User: The target is a lipocalin-like domain-containing protein from Chitinophaga.

Target sequence: MRTLILLFAAALMGACSSRSDNNAPGSVPAGTWRVTHFSERGSDETGDFSGYVFTFAANGSATAVKATTSKTGSWSMSSNNTRFNIDFGAKTDANKPLGELTDDWVIISITNNEIKLTDDNTSSAEFLTFGKN

Starting nanobody, numbered sequentially along the chain: QVQLQESGGGLVQPGGSLRLSCAASGRIDSDAVASWFRQAPGKEREFVAVAFWGIDLTFYADSVQGRFTVSRDDAKNTVYLQMNSLKPEDTAVYYCAIEQIGPTAEGGIYWGQGTQVTVSS

Reply: Every structure and effect here comes from computational prediction, not measurement.

User: Taking the starting nanobody as the template, which way does affinity move with D31N/F52V?

Reply: Sharply downward, by prediction, with no reliable pose. In the template, D31 in CDR1 forms a salt bridge with target K116, and F52 in CDR2 packs against target I108, T118 and F127. The mutations remove a charge and a ring together, so neither can be singled out.

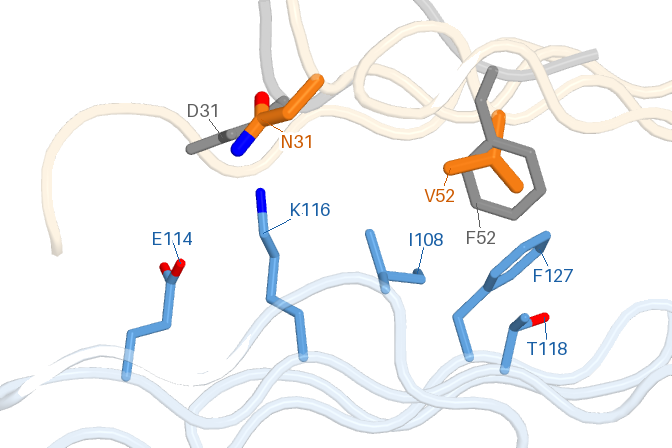
D31N/F52V overlaid on the template pose near target I108, K116 and F127, with old side chains gray, new ones orange and target residues blue. The close-ups each come from a single predicted structure, whose polar contacts are dashed; the description keeps to bonds found in a majority of the models.

User: Is binding increased, decreased or unchanged with I55V/F59T/I109L?

Reply: Greatly decreased in the model, which cannot place the nanobody confidently. Template I55 only grazes the target, but F59 in CDR2 rests on target T118 and D120, and I109 in CDR3 on the target's G42–D44 loop. Shrinking the former or reshaping the latter could loosen the fit.

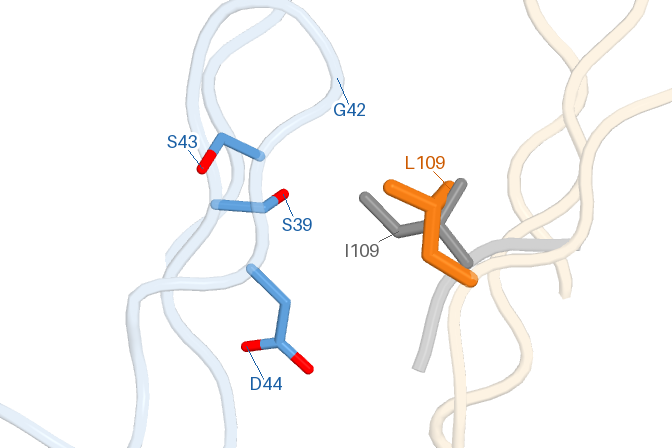
I109L overlaid on the template pose beside target G42, S43 and D44.

User: Claim: E99N/I101L binds better than the template. Agree or disagree?

Reply: Disagree; predicted binding is far worse, and the pose is uncertain. In the template's CDR3, E99 hydrogen-bonds to target H37 and S39, while I101 packs against target H37, K116 and F127. Asparagine is shorter and neutral, and leucine branches differently, so either may fit this strand surface poorly.

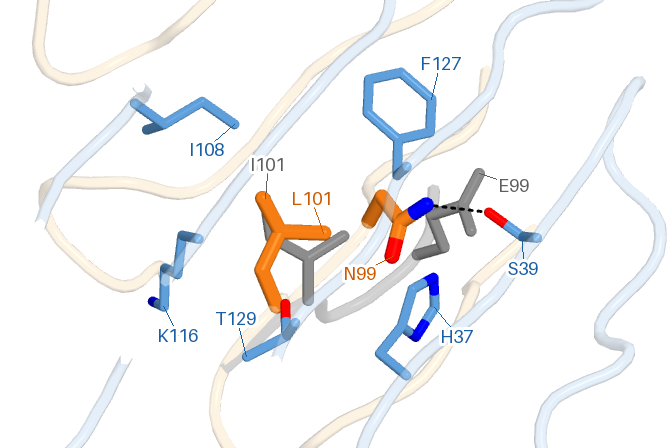
E99N/I101L near target H37, S39, K116 and F127.

User: Does D31W/V33M/G108Y favour binding or disfavour it?

Reply: The prediction strongly disfavours it and yields no dependable pose. Added bulk replaces D31's salt bridge to target K116, V33's compact contact with target F127, and a glycine whose backbone bonds to target D44. Crowding is plausible, though its source is unclear.

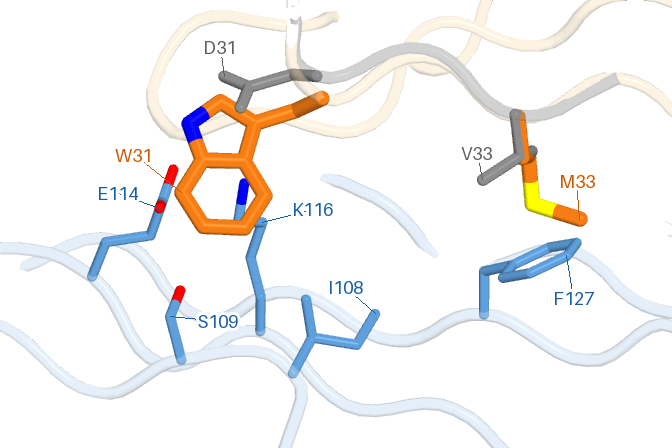
D31W/V33M overlaid on the template pose near target E114, K116 and F127.

User: Would you expect E99L/P103K/G107D to destabilise the complex?

Reply: Yes, severely, and the model settles on no pose. Leucine cannot make E99's side-chain hydrogen bonds. The mutations also put a long lysine where P103 packs against target E114, and a negative charge near target D44, which might repel it.

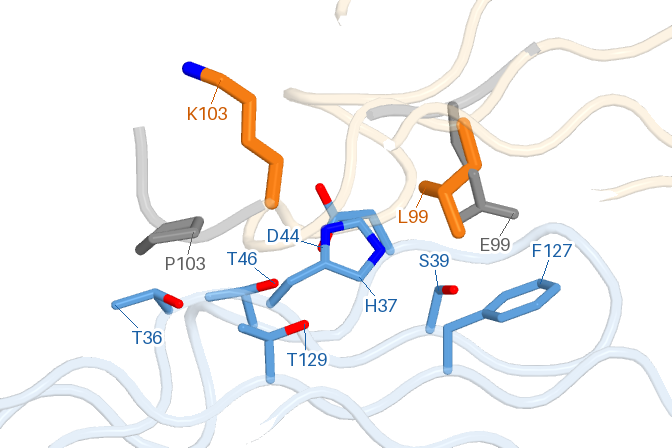
E99L/P103K overlaid on the template pose near target T36, H37 and S39.

User: Which direction does affinity take with V33D/F52W/G102N?

Reply: Steeply downward in the prediction, leaving the pose unresolved. Template V33 and F52 both touch target F127, and a charged aspartate would suit that nonpolar ring poorly. The larger tryptophan, or a side chain added at lightly contacting G102, could also contribute.

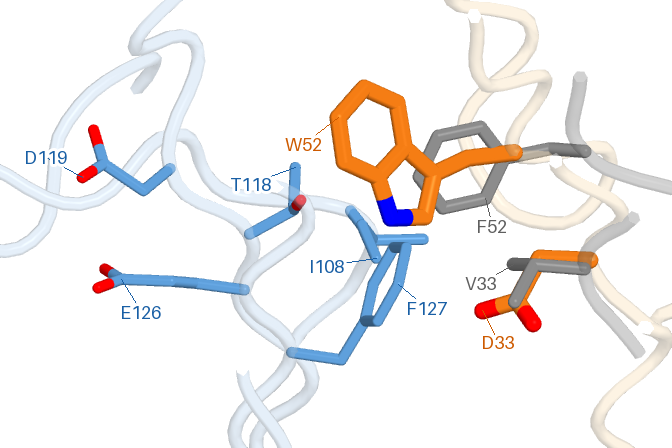
V33D/F52W overlaid on the template pose near target I108, T118 and F127.

User: How would you classify the effect of D31L/F59H/G102S on binding?

Reply: As a large predicted decrease, without a trustworthy pose. Leucine cannot pair with target K116 as D31 does, and histidine offers target T118 and D120 a smaller, more polar ring than F59. The serine's role cannot be separated.

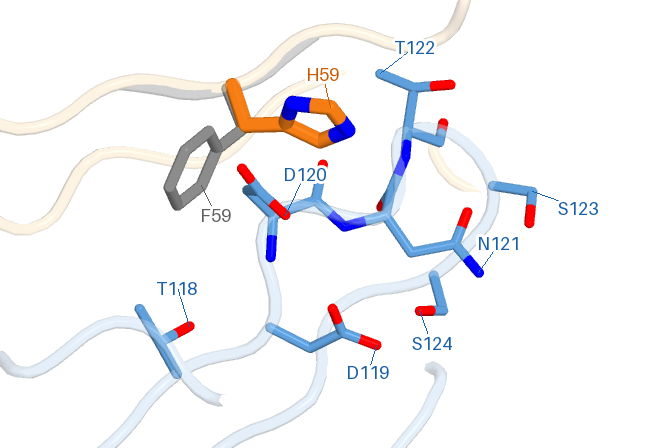
F59H overlaid on the template pose near target T118, D120 and T122.

User: Claim: Q100N/P103A/G107A is a better binder than the template. Do you agree?

Reply: Yes, it is predicted to bind far better and becomes the template. In CDR3, N100 keeps the backbone hydrogen bond to target H37, and A107 still only brushes target D44. A103 retains the packing on target E114 and adds a backbone hydrogen bond to it. Proline lacks the amide hydrogen that alanine can donate, which may explain the gain, though the mutations arrive together.

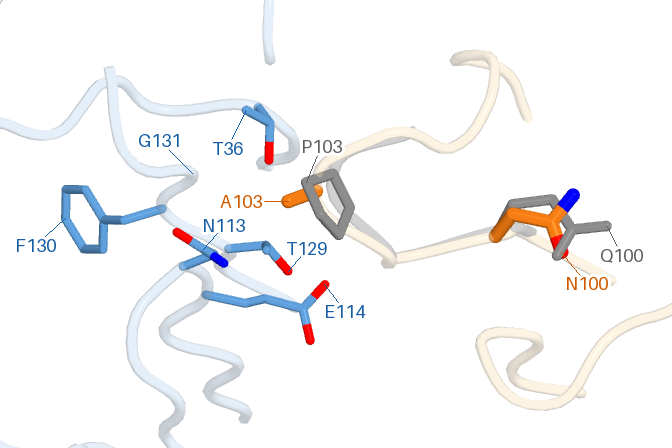
Q100N/P103A near target T36, E114 and T129.

User: Is binding favoured or disfavoured by S35L/V50M/A103L?

Reply: Disfavoured, the model says. L35 now packs against target F127, M50 keeps that contact, and L103 reaches target T36 while still bonding to E114. However, binder F47, I101 and I109 lose their packing on target S124, K116 and D44, respectively. The extra bulk may shift the nanobody out of its close fit.

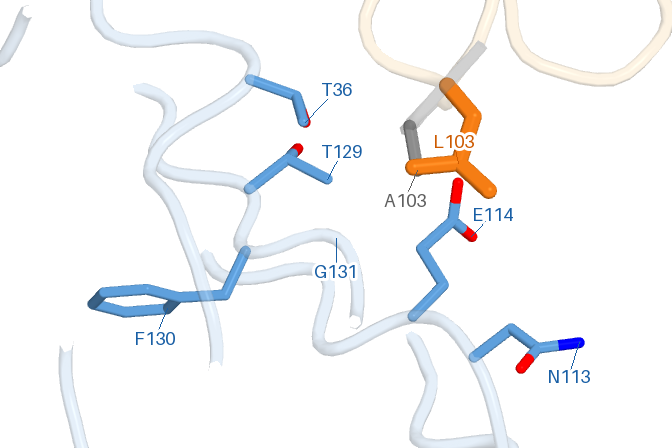
A103L near target T36, E114 and T129.

User: Should D31E/L57V/I109L destabilise the complex?

Reply: Yes, heavily by prediction, and no convincing pose emerges. Glutamate lengthens an acidic side chain already near target E114, valine trims a marginal CDR2 contact, and leucine changes the shape presented to target G42–D44. I109L recurs from an earlier weakened design, making it a suspect.

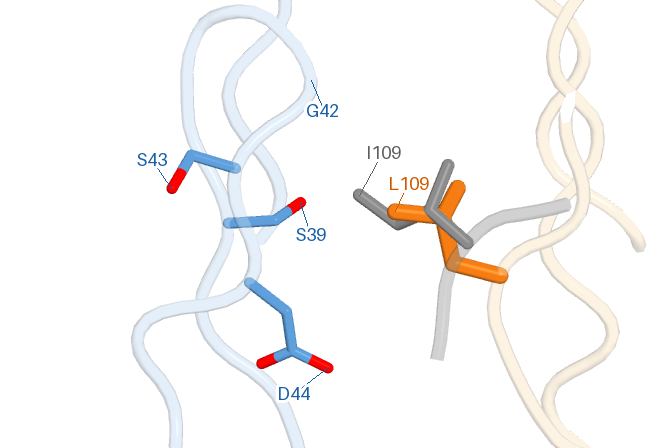
I109L overlaid on the template pose beside target G42, S43 and D44.

User: Where does affinity go with D31N/T104S?

Reply: Upward in the model, so this becomes the template. N31 swaps the salt bridge to target K116 for a hydrogen bond and removes the like-charge pairing with target E114. That relief is a plausible cause, since binder position 104 has no steady contact before or after. The gain comes despite binder R45 losing a hydrogen bond to target R41's backbone.

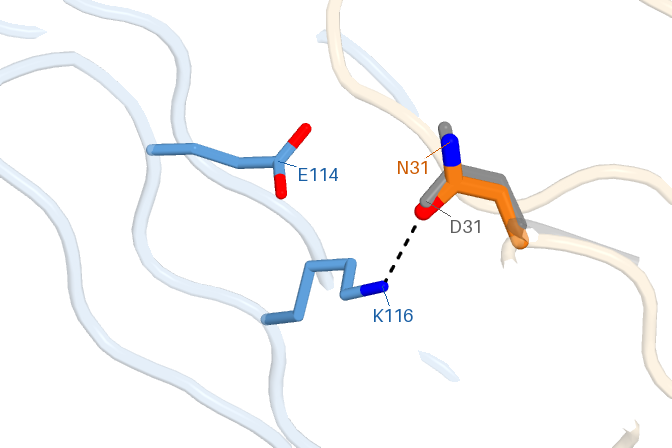
D31N beside target E114 and K116.

User: Does A32T/G102S/G108Y leave binding increased, decreased or unchanged?

Reply: Predicted binding is increased, and all three mutations carry forward. T32 makes no steady contact, S102 only skims the target around E114 and K116, and Y108 loses glycine's backbone bond to target D44. Binder A107 newly packs against target T46, perhaps because CDR3 settles differently, but the mutated residues' own contacts don't explain the gain.

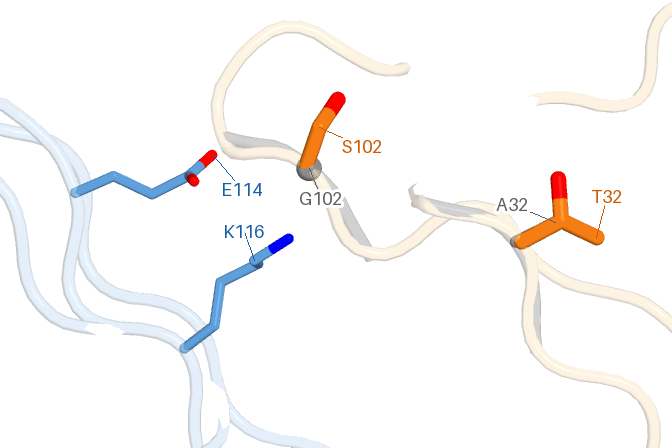
A32T/G102S near target E114 and K116.

User: Claim: I101V/I109L improves on the template. Agree or disagree?

Reply: Disagree; it is modelled to bind far worse. V101 keeps target H37, F127 and the backbone bond to T129, but no longer packs against K116, presumably being too short. L109 still lies on target G42–D44, while binder F47 loses target S123 and A107 loses target T46. Either mutation could be responsible.

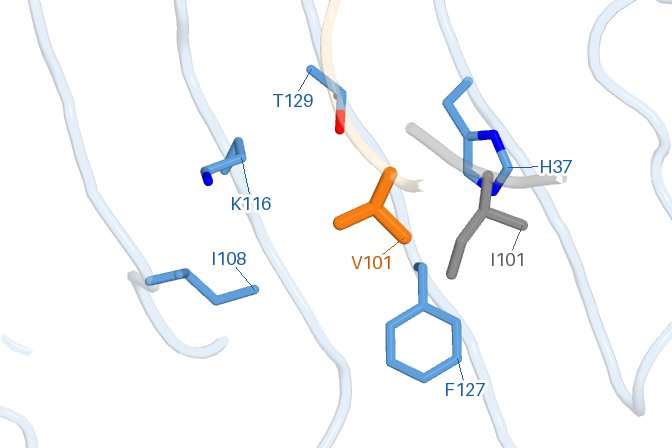
I101V near target H37, K116, F127 and T129.

User: Does E99L/A107Y favour binding?

Reply: No, it is heavily disfavoured in the prediction, with no credible pose. Leucine again forfeits E99's hydrogen bonds to target H37 and S39, and tyrosine may be too large where A107 meets target T46.

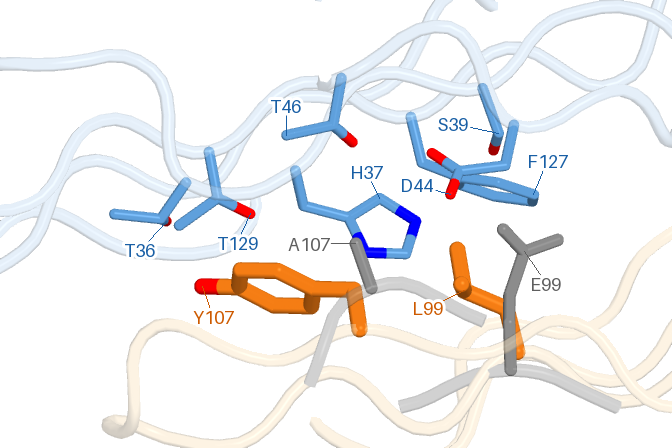
E99L/A107Y overlaid on the template pose near target H37, S39 and T46.

User: Would you expect S35A/I55L to destabilise the complex?

Reply: Yes, the predicted loss is large. A35 gives up serine's faint contact with target A125 and F127, while L55 grazes target I108 as isoleucine does. Binder F37 also loses target G42, and A107 loses T46. Such light contacts hardly explain the drop, so these positions may help shape the binding face.

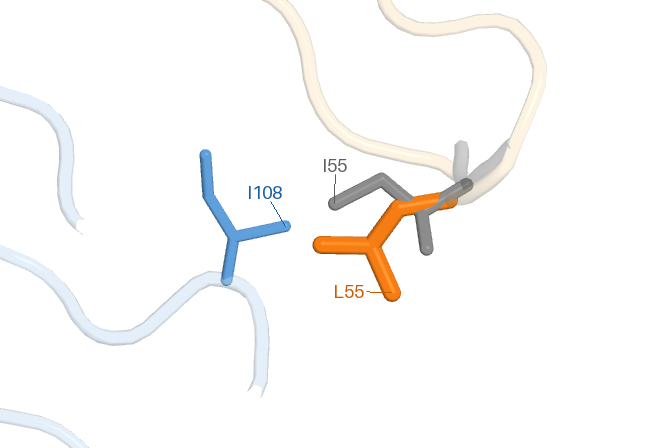
I55L beside target I108.

User: Which way does F52V/E106P move affinity?

Reply: Essentially nowhere, by prediction, and the template stays. V52 loses the ring's packing on target I108, T118 and F127, keeping just a slight touch of I108. Binder position 106 has no steady contact either way. The ring may be dispensable in this template, or proline may compensate by stiffening CDR3.

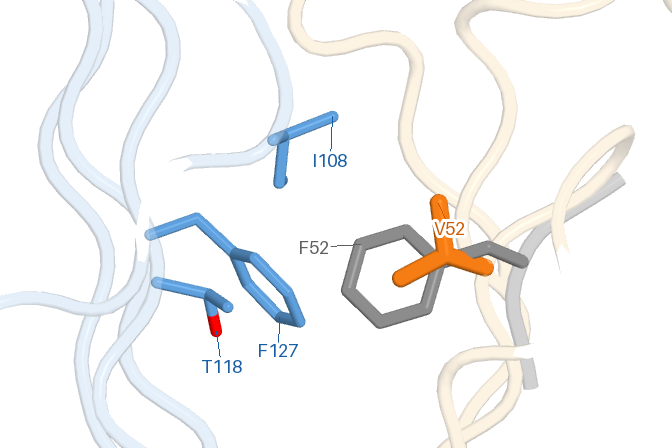
F52V near target I108, T118 and F127.

User: Classify the effect of V33F/E99V/N100Y on binding.

Reply: Greatly decreased in the model, with no well-defined pose. Valine removes E99's hydrogen bonding, phenylalanine may crowd target F127 where V33 fits, and tyrosine adds bulk where N100's backbone bonds to target H37.

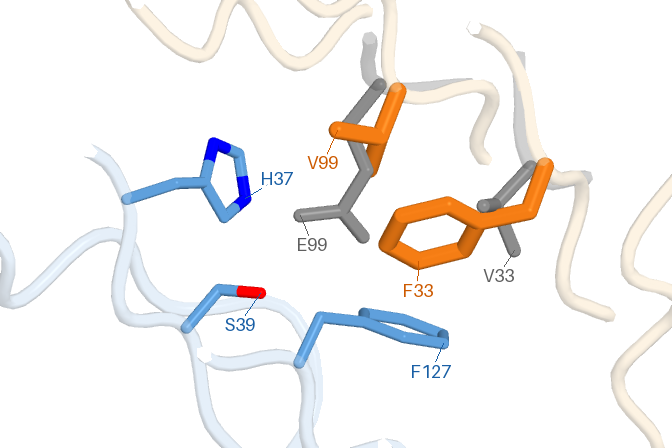
V33F/E99V overlaid on the template pose near target H37, S39 and F127.

User: Which design is best overall, and what does this target want?

Reply: The best carries D31N/A32T/Q100N/G102S/P103A/T104S/G107A/G108Y, has a confidently modelled interface and is predicted to bind far better than the start.

Its sequence: QVQLQESGGGLVQPGGSLRLSCAASGRIDSNTVASWFRQAPGKEREFVAVAFWGIDLTFYADSVQGRFTVSRDDAKNTVYLQMNSLKPEDTAVYYCAIENISASAEAYIYWGQGTQVTVSS

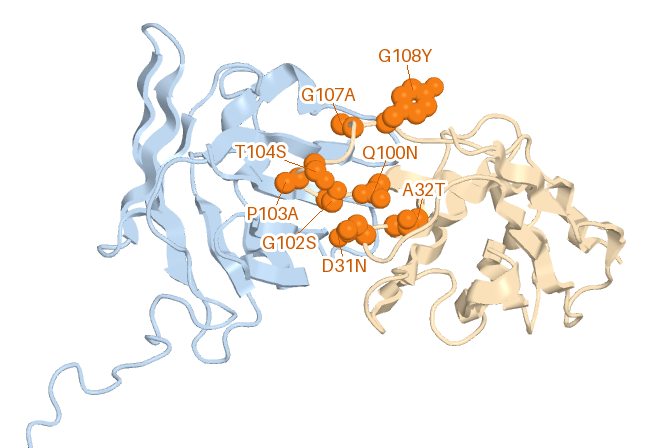
The whole final complex, with the target pale blue, the binder pale orange and side chains that differ from the start as orange spheres.

The predictions favour compact nonpolar residues around target F127, namely binder V33, V50 and I101, beside an E99 that hydrogen-bonds to target H37 and S39. The backbones of binder N100, I101 and A103 bond to target H37, T129 and E114, so position 103 appears to suit a small residue other than proline. Neutral, polar N31 suits the mixed charges of target E114 and K116, and small A107 fits against target T46.

Around this core, binder F37, I109 and W111 cover the target loop around G42, while F47, F59 and D62 hold the stretch from T118 to A125. F52 adds packing but may be replaceable.

The predictions argue against replacing binder V33, S35, F59, E99, I101 or I109, and against piling bulk around target F127. These cautions all rest on combined mutations, and company matters: D31N, G102S and G108Y each appear in a much weaker predicted binder as well as in the best.